# Fitting a minibinder to Tsr3

The binder covers a surface of loops and short helical stretches, where exposed charges surround aromatic and aliphatic side chains. This surface belongs to a bacterial 16S/18S rRNA aminocarboxypropyltransferase Tsr3 C-terminal domain-containing protein. Every structure and binding effect described here is a computational prediction, not a measurement.

Target sequence: MTPPTIIVVHPKERRSKCSVEPLRGREGFVFWKYPGRGVESLDRYVRLGFGGPEIGPADAEAGLLLIDGSWRHAEAMEQDYGDVPVRSLPRWETAYPRVSKMNSDPMGGLATIEALYAAHYHMGRDTQGLLDEYYWRDEFLNLNRERLASN

Starting binder, 66 residues: QRRRRPMTFDELYDVIYDFLADQYEEENPGATDEEIERYVYAQLREFGGNLRAAWAWVERLIEENR

Backbone model:
């Protein structure tokens, strides 16, 4: 059985309330409140971040640690999880309204739920229901339709 | 035809906030949370707290910059 996906929420981030909050209490998902850690061990976990190998099928058995926060908060949080091997996401198109689609964000400007969906996709996990409460679901799936169809 | 439901107040507030915060940070690298919040509130005051009007404006800016 794969380890649950751990979502680390920064206490000042409003986006986490809108994007991934509907997953709270769902089987397979655990929420941690930064800077605290829950009871789960991060052995055999990978985290999304900038500069690592691309996440993919080789990570299928790993747990996923996802840092939910703006890039300025996420940099500080990443330092606290530096012992967890980093993985990058291949490029996905965001449906979340942005000033620009900045490449300085390790998630490519994706909303947290979009990044979570993409990571599960690349790890070979079931993605059904992940976007059910996401306002921009249909636009996100349409923007990435060529990738989704090629499987 | 596909039609998205209207955004809730919290959804509107969050997308508008994120847009304005990103805009401010792009122009002001190293901005603090307090500076960003001050900027966002100043912009929202321009719309008299009408989040739907603010969103319509944001939406036009996004479309124009595509």
């Amino acid at each position: 059985m794969t380890p649950p996906t751990i979502i680390v929420v920064h206490p000042k981030e409003r986006r986490s309330k809108c994007s991934v909050e509907p997953l709270r209490g769902r089987e397979g998902f655990v929420f941690w409140k930064y800077p605290g850690r829950g009871v789960e061990s991060l052995d055999r976990y990978v985290r999304l971040g900038f500069g690592g190998p691309e996440i993919g099928p080789a990570d299928a058995e790993a747990g996923l640690l996802l840092i939910d926060g703006s890039w300025r908060h996420a940099e500080a949080m990443e330092q606290d999880y530096g012992d967890v091997p980093v993985r990058s996401l291949p490029r996905w198109e965001t449906a979340y309204p942005r000033v620009s689609k900045m490449n300085s964000d390790p998630m490519g400007g994706l909303a947290t739920i979009e990044a979570l969906y993409a990571a599960h996709y690349h790890m070979g996990r079931d993605t059904q229901g992940l976007l059910d409460e996401y306002y921009w679901r249909d636009e996100f799936l349409n923007l990435n339709r060529e990738r989704l169809a090629s499987n | 035809q596909r039609r998205r439901r209207p955004m809730t107040f919290d959804e509107l507030y969050d997308v508008i906030y994120d847009f304005l915060a990103d805009q401010y940070e792009e122009e002001n690298p190293g901005a603090t949370d307090e500076e960003i919040e001050r900027y966002v509130y100043a912009q929202l005051r321009e719309f008299g707290g009408n989040l739907r009007a603010a969103w319509a404006w944001v939406e036009r800016l996004i479309e124009e910059n595509r």

Each round mutates the running best, initially this starting binder, and is judged against it. Target residues are labelled as such; all others are the binder's.

## Helix 1 and the target's basic patch

Round 1. In helix 1, D14 forms a salt bridge with target R14 and rests against target C18. L61, in helix 3, has no stable target contact. Consider D14G with L61W. Does the pair raise, lower, or preserve predicted binding?

Result: It raises predicted binding, and both mutations enter the running best. G14 only grazes the target, while W61 lies against target V99 and V15 gains contact with target W136. Meanwhile, R4 loses target W136, and D18 sits near the like-charged target E13. Tryptophan's larger nonpolar surface may outweigh the lost salt bridge, but neither mutation is tested alone.

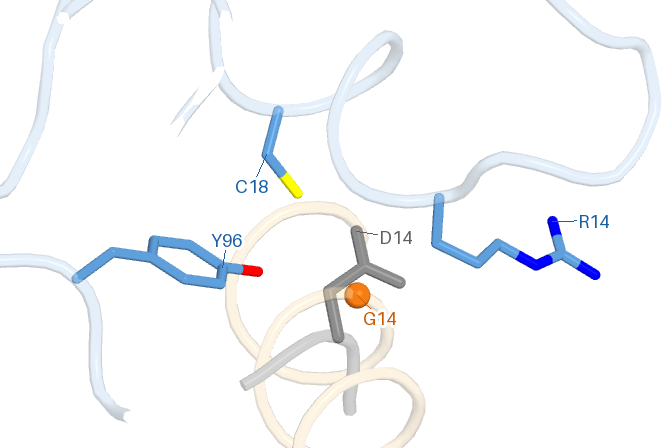
D14G with target R14, C18 and Y96; close-ups show the old side chain in gray, the new in orange and target residues in blue. The close-ups each come from a single predicted structure, whose polar contacts are dashed; some don't hold up in repeat predictions, and the text doesn't count them.

Round 2. Y17, in helix 1, leans on target R14. Which direction does predicted binding move with Y17F?

Result: Nowhere; the prediction stays about flat, and Y17 remains. F17 makes no lasting contact, suggesting that the tyrosine's contact contributes little.

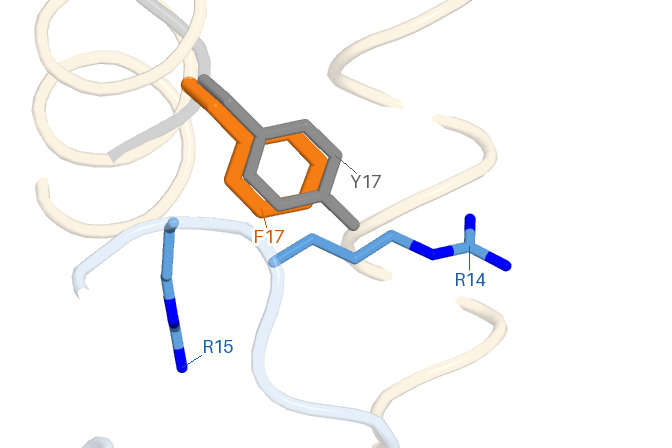
Y17F with target R14 and R15.

Round 3. Next along helix 1, D18 hydrogen-bonds to target Y96, touches target Y96 and R15, and lies near target E13. Does D18N sacrifice predicted binding strength?

Result: No, predicted strength is roughly preserved, and D18 stays. N18 keeps both interactions with target Y96 but leaves target R15. Relief from repulsion may offset lost attraction to that arginine.

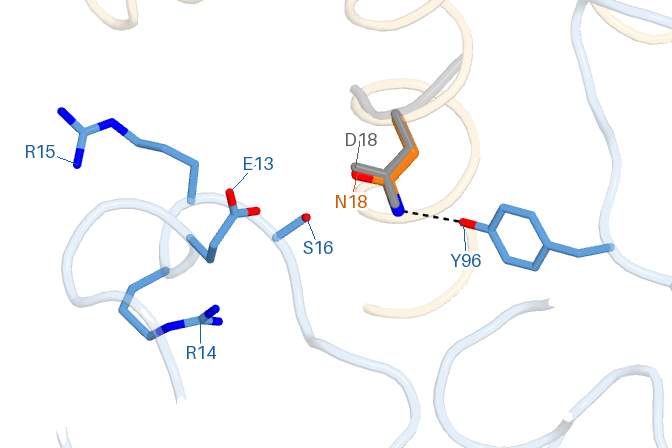
D18N with target E13, R14, R15, S16 and Y96.

## The N-terminal loop and helix 2

Round 4. R5, in the N-terminal loop, lies along target Y135 and makes a backbone hydrogen bond to it. Any predicted binding penalty from R5E?

Result: Yes, a predicted penalty, so R5 stays. E5 barely reaches target Y135, and the hydrogen bond disappears. Glutamate probably covers the ring less well, and its charge may suit nearby target E133 poorly.

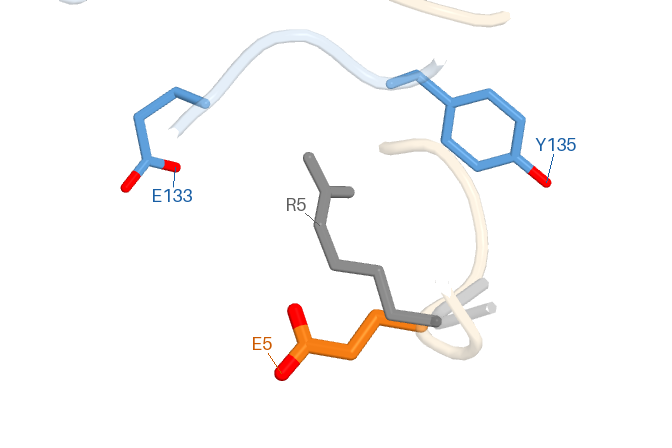
R5E with target E133 and Y135.

Round 5. A21, in helix 1, has no persistent target contact, and I36, in helix 2, brushes target R72. Would A21S with I36V be considered affinity-maturing in the model?

Result: No, modelled affinity stays about flat, and neither is kept. S21 also lacks stable contacts, V36 settles against target R72, and R4 gains packing on target E139. These adjustments appear to matter little overall.

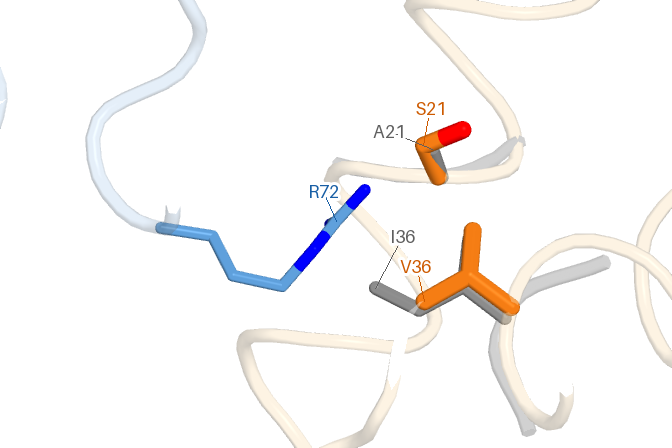
I36V and A21S with target R72.

## Around target V99

Round 6. E26, in helix 1, skims target V99 and S100, while E37, in helix 2, makes no consistent contact. Consider E26H with E37F. Does the pair raise, lower, or preserve predicted binding?

Result: It lowers predicted binding, and both are discarded. The binder shifts position: H26 meets target M102, F37 grazes target R14, and D18 moves away from target E13 and R15. Removing two negative charges may disturb the fit to this arginine-rich surface, though the mutations' effects cannot be separated.

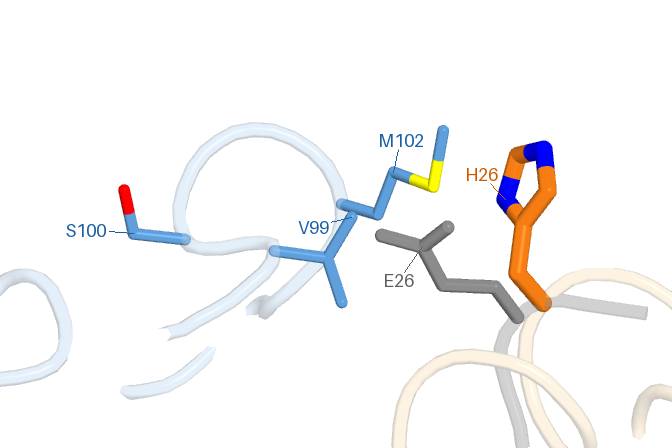
E26H with target V99, S100 and M102.

Round 7. F19, in helix 1, packs against target R98 and V99. Which direction does predicted binding move with F19S?

Result: Downward in the prediction, so F19 stays. S19 only brushes target P97, and D22 loses contact with target V99, although I62 gains target R98. A small polar serine probably cannot replace the ring's cover over the valine and the arginine's nonpolar stem.

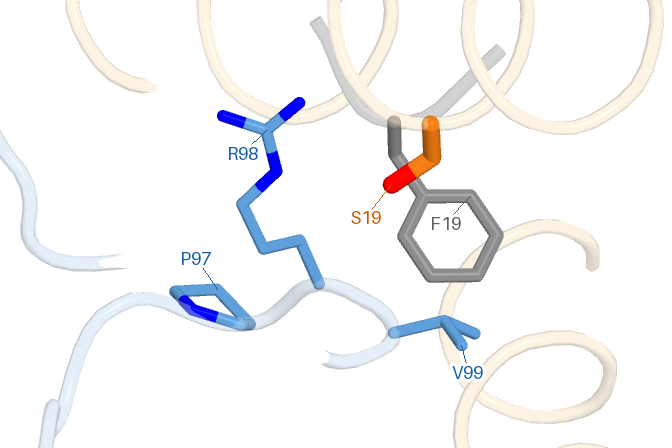
F19S with target P97, R98 and V99.

Round 8. One helical turn further, Q23 touches target V99. Does Q23L sacrifice predicted binding strength?

Result: No, predicted strength improves, and L23 joins the running best. Its partner is still target V99, so the likely gain is better chemistry: a hydrocarbon side chain suits valine better than a polar amide does.

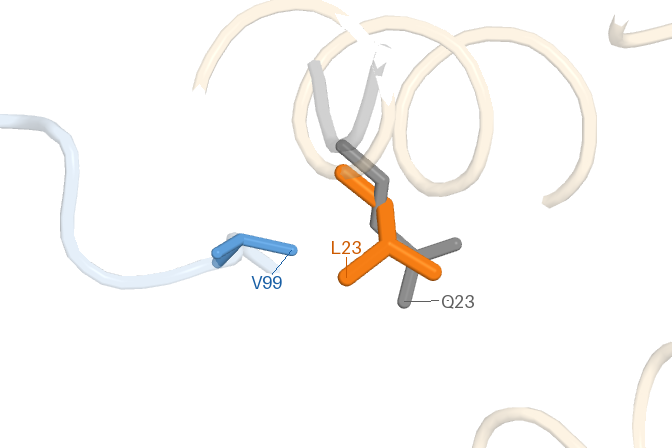
Q23L with target V99.

## The flanks at target R14 and Y135

Round 9. In the current running best, Y17 has no stable target contact. Any predicted binding penalty from Y17F here?

Result: None to speak of, and no predicted bonus either; Y17 remains. F17 now rests on target R14, while I36 loses target R72. Ring contact with target R14 again seems to count for little.

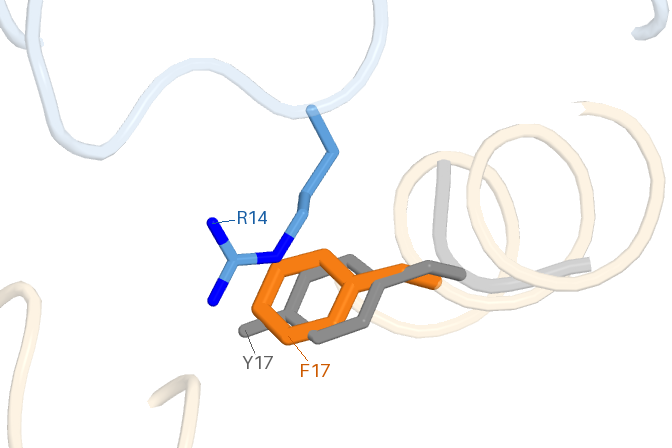
Y17F with target R14.

Round 10. R5 now hydrogen-bonds to the backbone of target E133 while lying along target Y135. Would R5Y be considered affinity-maturing in the model?

Result: No, it erodes modelled affinity and is dropped. Y5 loses the hydrogen bond and scarcely meets target Y135, and I36 loses target R72. Since neutral tyrosine and acidic glutamate both fare worse, the site probably favors arginine's combination of flexible reach, positive charge and hydrogen-bond donors.

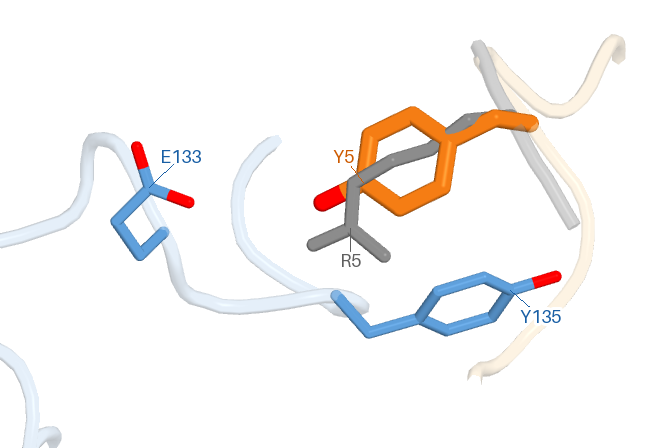
R5Y with target E133 and Y135.

## The backbone of target R98 and V99

Round 11. D22, in helix 1, forms a salt bridge with target R98 and touches target V99. The C-terminal R66 has no lasting contact. Consider D22E with R66Q. Does the pair raise, lower, or preserve predicted binding?

Result: It raises predicted binding, and both enter the running best. E22 retains the old contacts and adds a hydrogen bond to the backbone of target V99. Q66 hydrogen-bonds to the backbone of target R98 and V99. Glutamate's extra reach and the removal of a positive charge near target R98 could both help, but neither mutation can be credited alone.

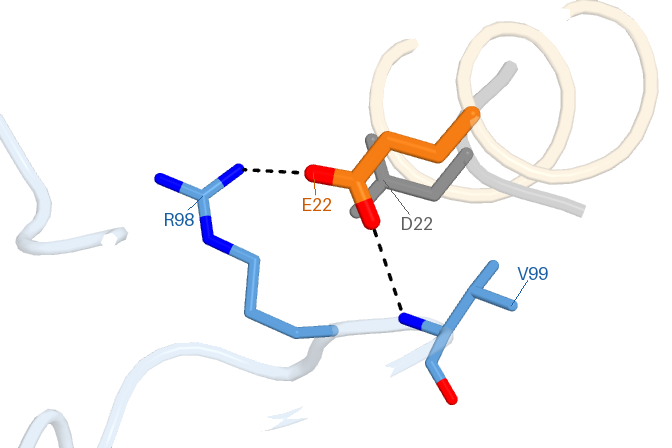
D22E with target R98 and V99.

## The rim of the interface

Round 12. Y17 still lacks a stable target partner. Which direction does predicted binding move with Y17F in this running best?

Result: Nowhere much; the prediction is level, and Y17 stays. F17 again contacts target R14. Across three backgrounds, the hydroxyl appears to make little difference.

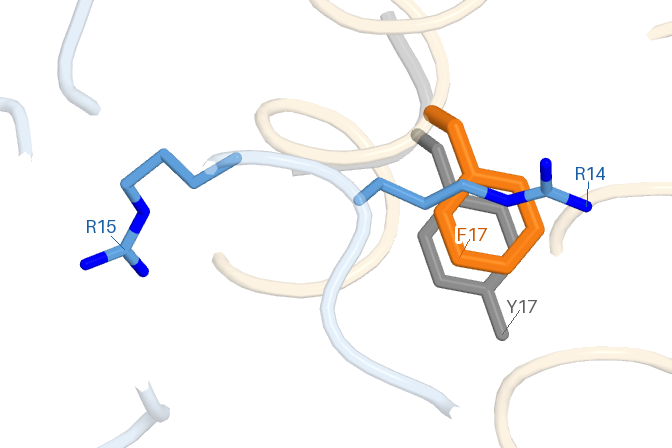
Y17F with target R14 and R15.

Round 13. R3, in the N-terminal loop, has no persistent target contact. Does R3P sacrifice predicted binding strength?

Result: No, predicted strength is about preserved, and R3 is retained. P3 is likewise unengaged, though E11 gains contact with target Y135. This position probably tolerates proline because it lies outside the interface.

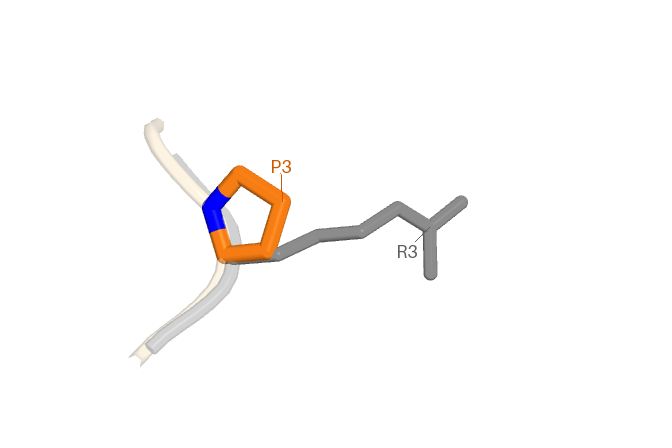
R3P, with no target residue close enough to draw.

Round 14. D18 still touches and hydrogen-bonds to target Y96, close to target E13. Any predicted binding penalty from D18N now?

Result: No appreciable predicted penalty, and no bonus either, so D18 stays. N18 keeps the hydrogen bond but loses the packing, while E11 meets target Y135. Both residues can make this bond, which may explain their equivalence.

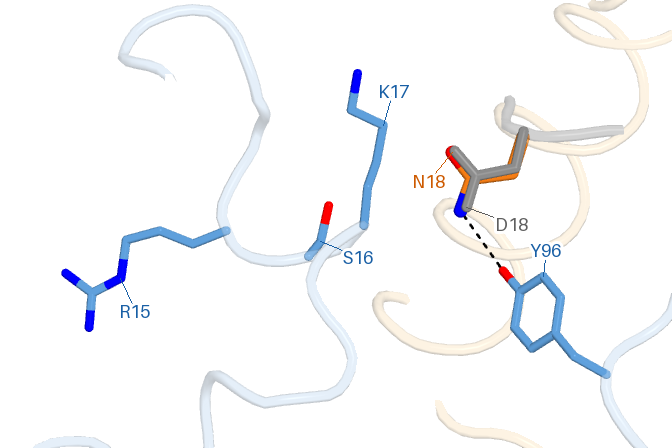
D18N with target R15, S16, K17 and Y96.

Round 15. Y13, in helix 1, touches target R14 in the starting binder but has no stable contact now. Would Y13D be considered affinity-maturing in the model?

Result: No, modelled affinity stays roughly flat, and Y13 remains. D13 forms a salt bridge with target R14, E11 contacts target Y135, and D18 moves away from target E13. The bridge may gain little because water competes for exposed charges.

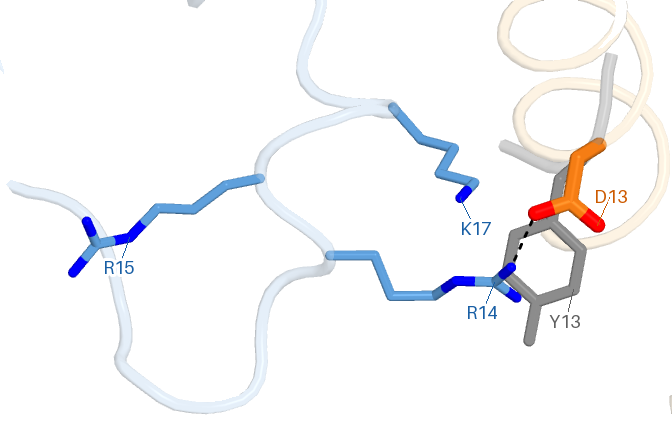
Y13D with target R14, R15 and K17.

Round 16. E27, in helix 1, makes no consistent target contact. Consider E27S. Does it raise, lower, or preserve predicted binding?

Result: It roughly preserves predicted binding and is not adopted. S27 has no stable contact either, which likely explains the indifference.

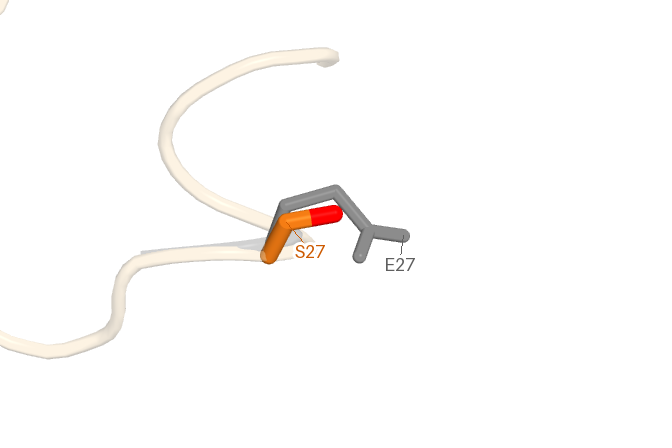
E27S, with no target residue close enough to draw.

Round 17. Neither Y13 nor V58, in helix 3, holds a lasting target contact. Which direction does predicted binding move with Y13D and V58I together?

Result: Nowhere; the prediction stays about flat, and neither is kept. D13 forms salt bridges with target R14 and K17, while I58 remains unengaged. E11 and D18 respond as in round 15. Even the additional charge pairing seems to offer little at this rim.

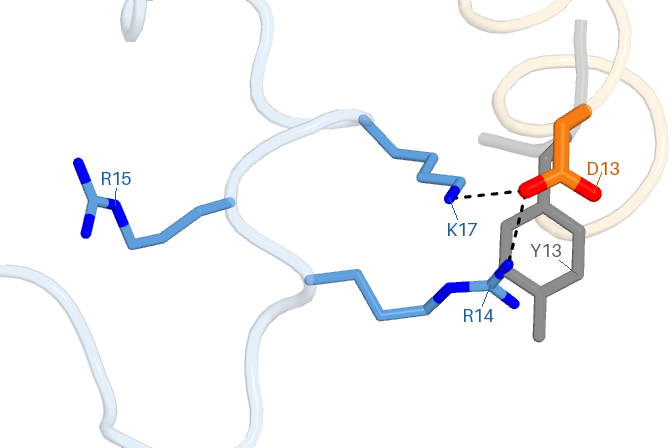
Y13D with target R14, R15 and K17.

## What the target wants

The best design overall emerges from round 11 and carries D14G, D22E, Q23L, L61W and R66Q. It is predicted to bind far better than the starting binder, and its interface is modelled with confidence.

Final binder: QRRRRPMTFDELYGVIYDFLAELYEEENPGATDEEIERYVYAQLREFGGNLRAAWAWVERWIEENQ

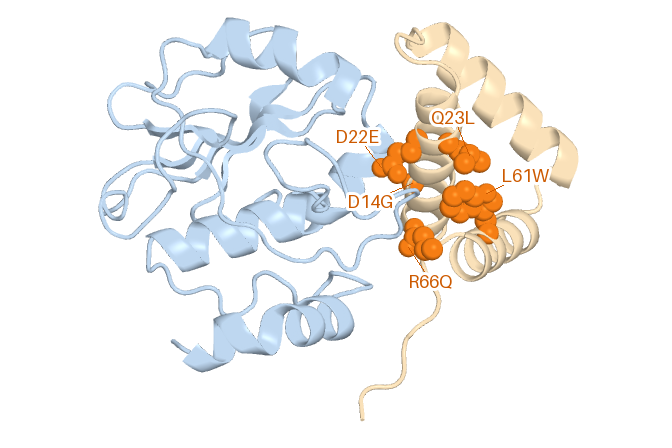
The final complex, with the target in pale blue, the binder in pale orange and side chains that differ from the start as orange spheres.

The predictions favor nonpolar cover over the target loop from Y96 to V99. An aromatic ring at position 19 and leucine at 23 suit target V99, which W61 also contacts. V15, W55 and I62 cover target P97, though these positions are untested.

Polar groups border this patch. The favored design pairs E22 with target R98 and reaches the loop's backbone through E22 and Q66. Position 18 accepts aspartate or asparagine as a partner for target Y96. Further out, the untested E25 and D33 pair with target R72.

At target Y135, the predictions favor arginine at position 5, accompanied by the untested R4, paired with target E139, and M7, resting on target Y135 and W136.

The predictions argue against serine at 19, glutamate or tyrosine at 5, and E26H combined with E37F. Added contacts with target R14 and K17 bring no clear predicted gain, so the more promising place to improve the fit is around target V99.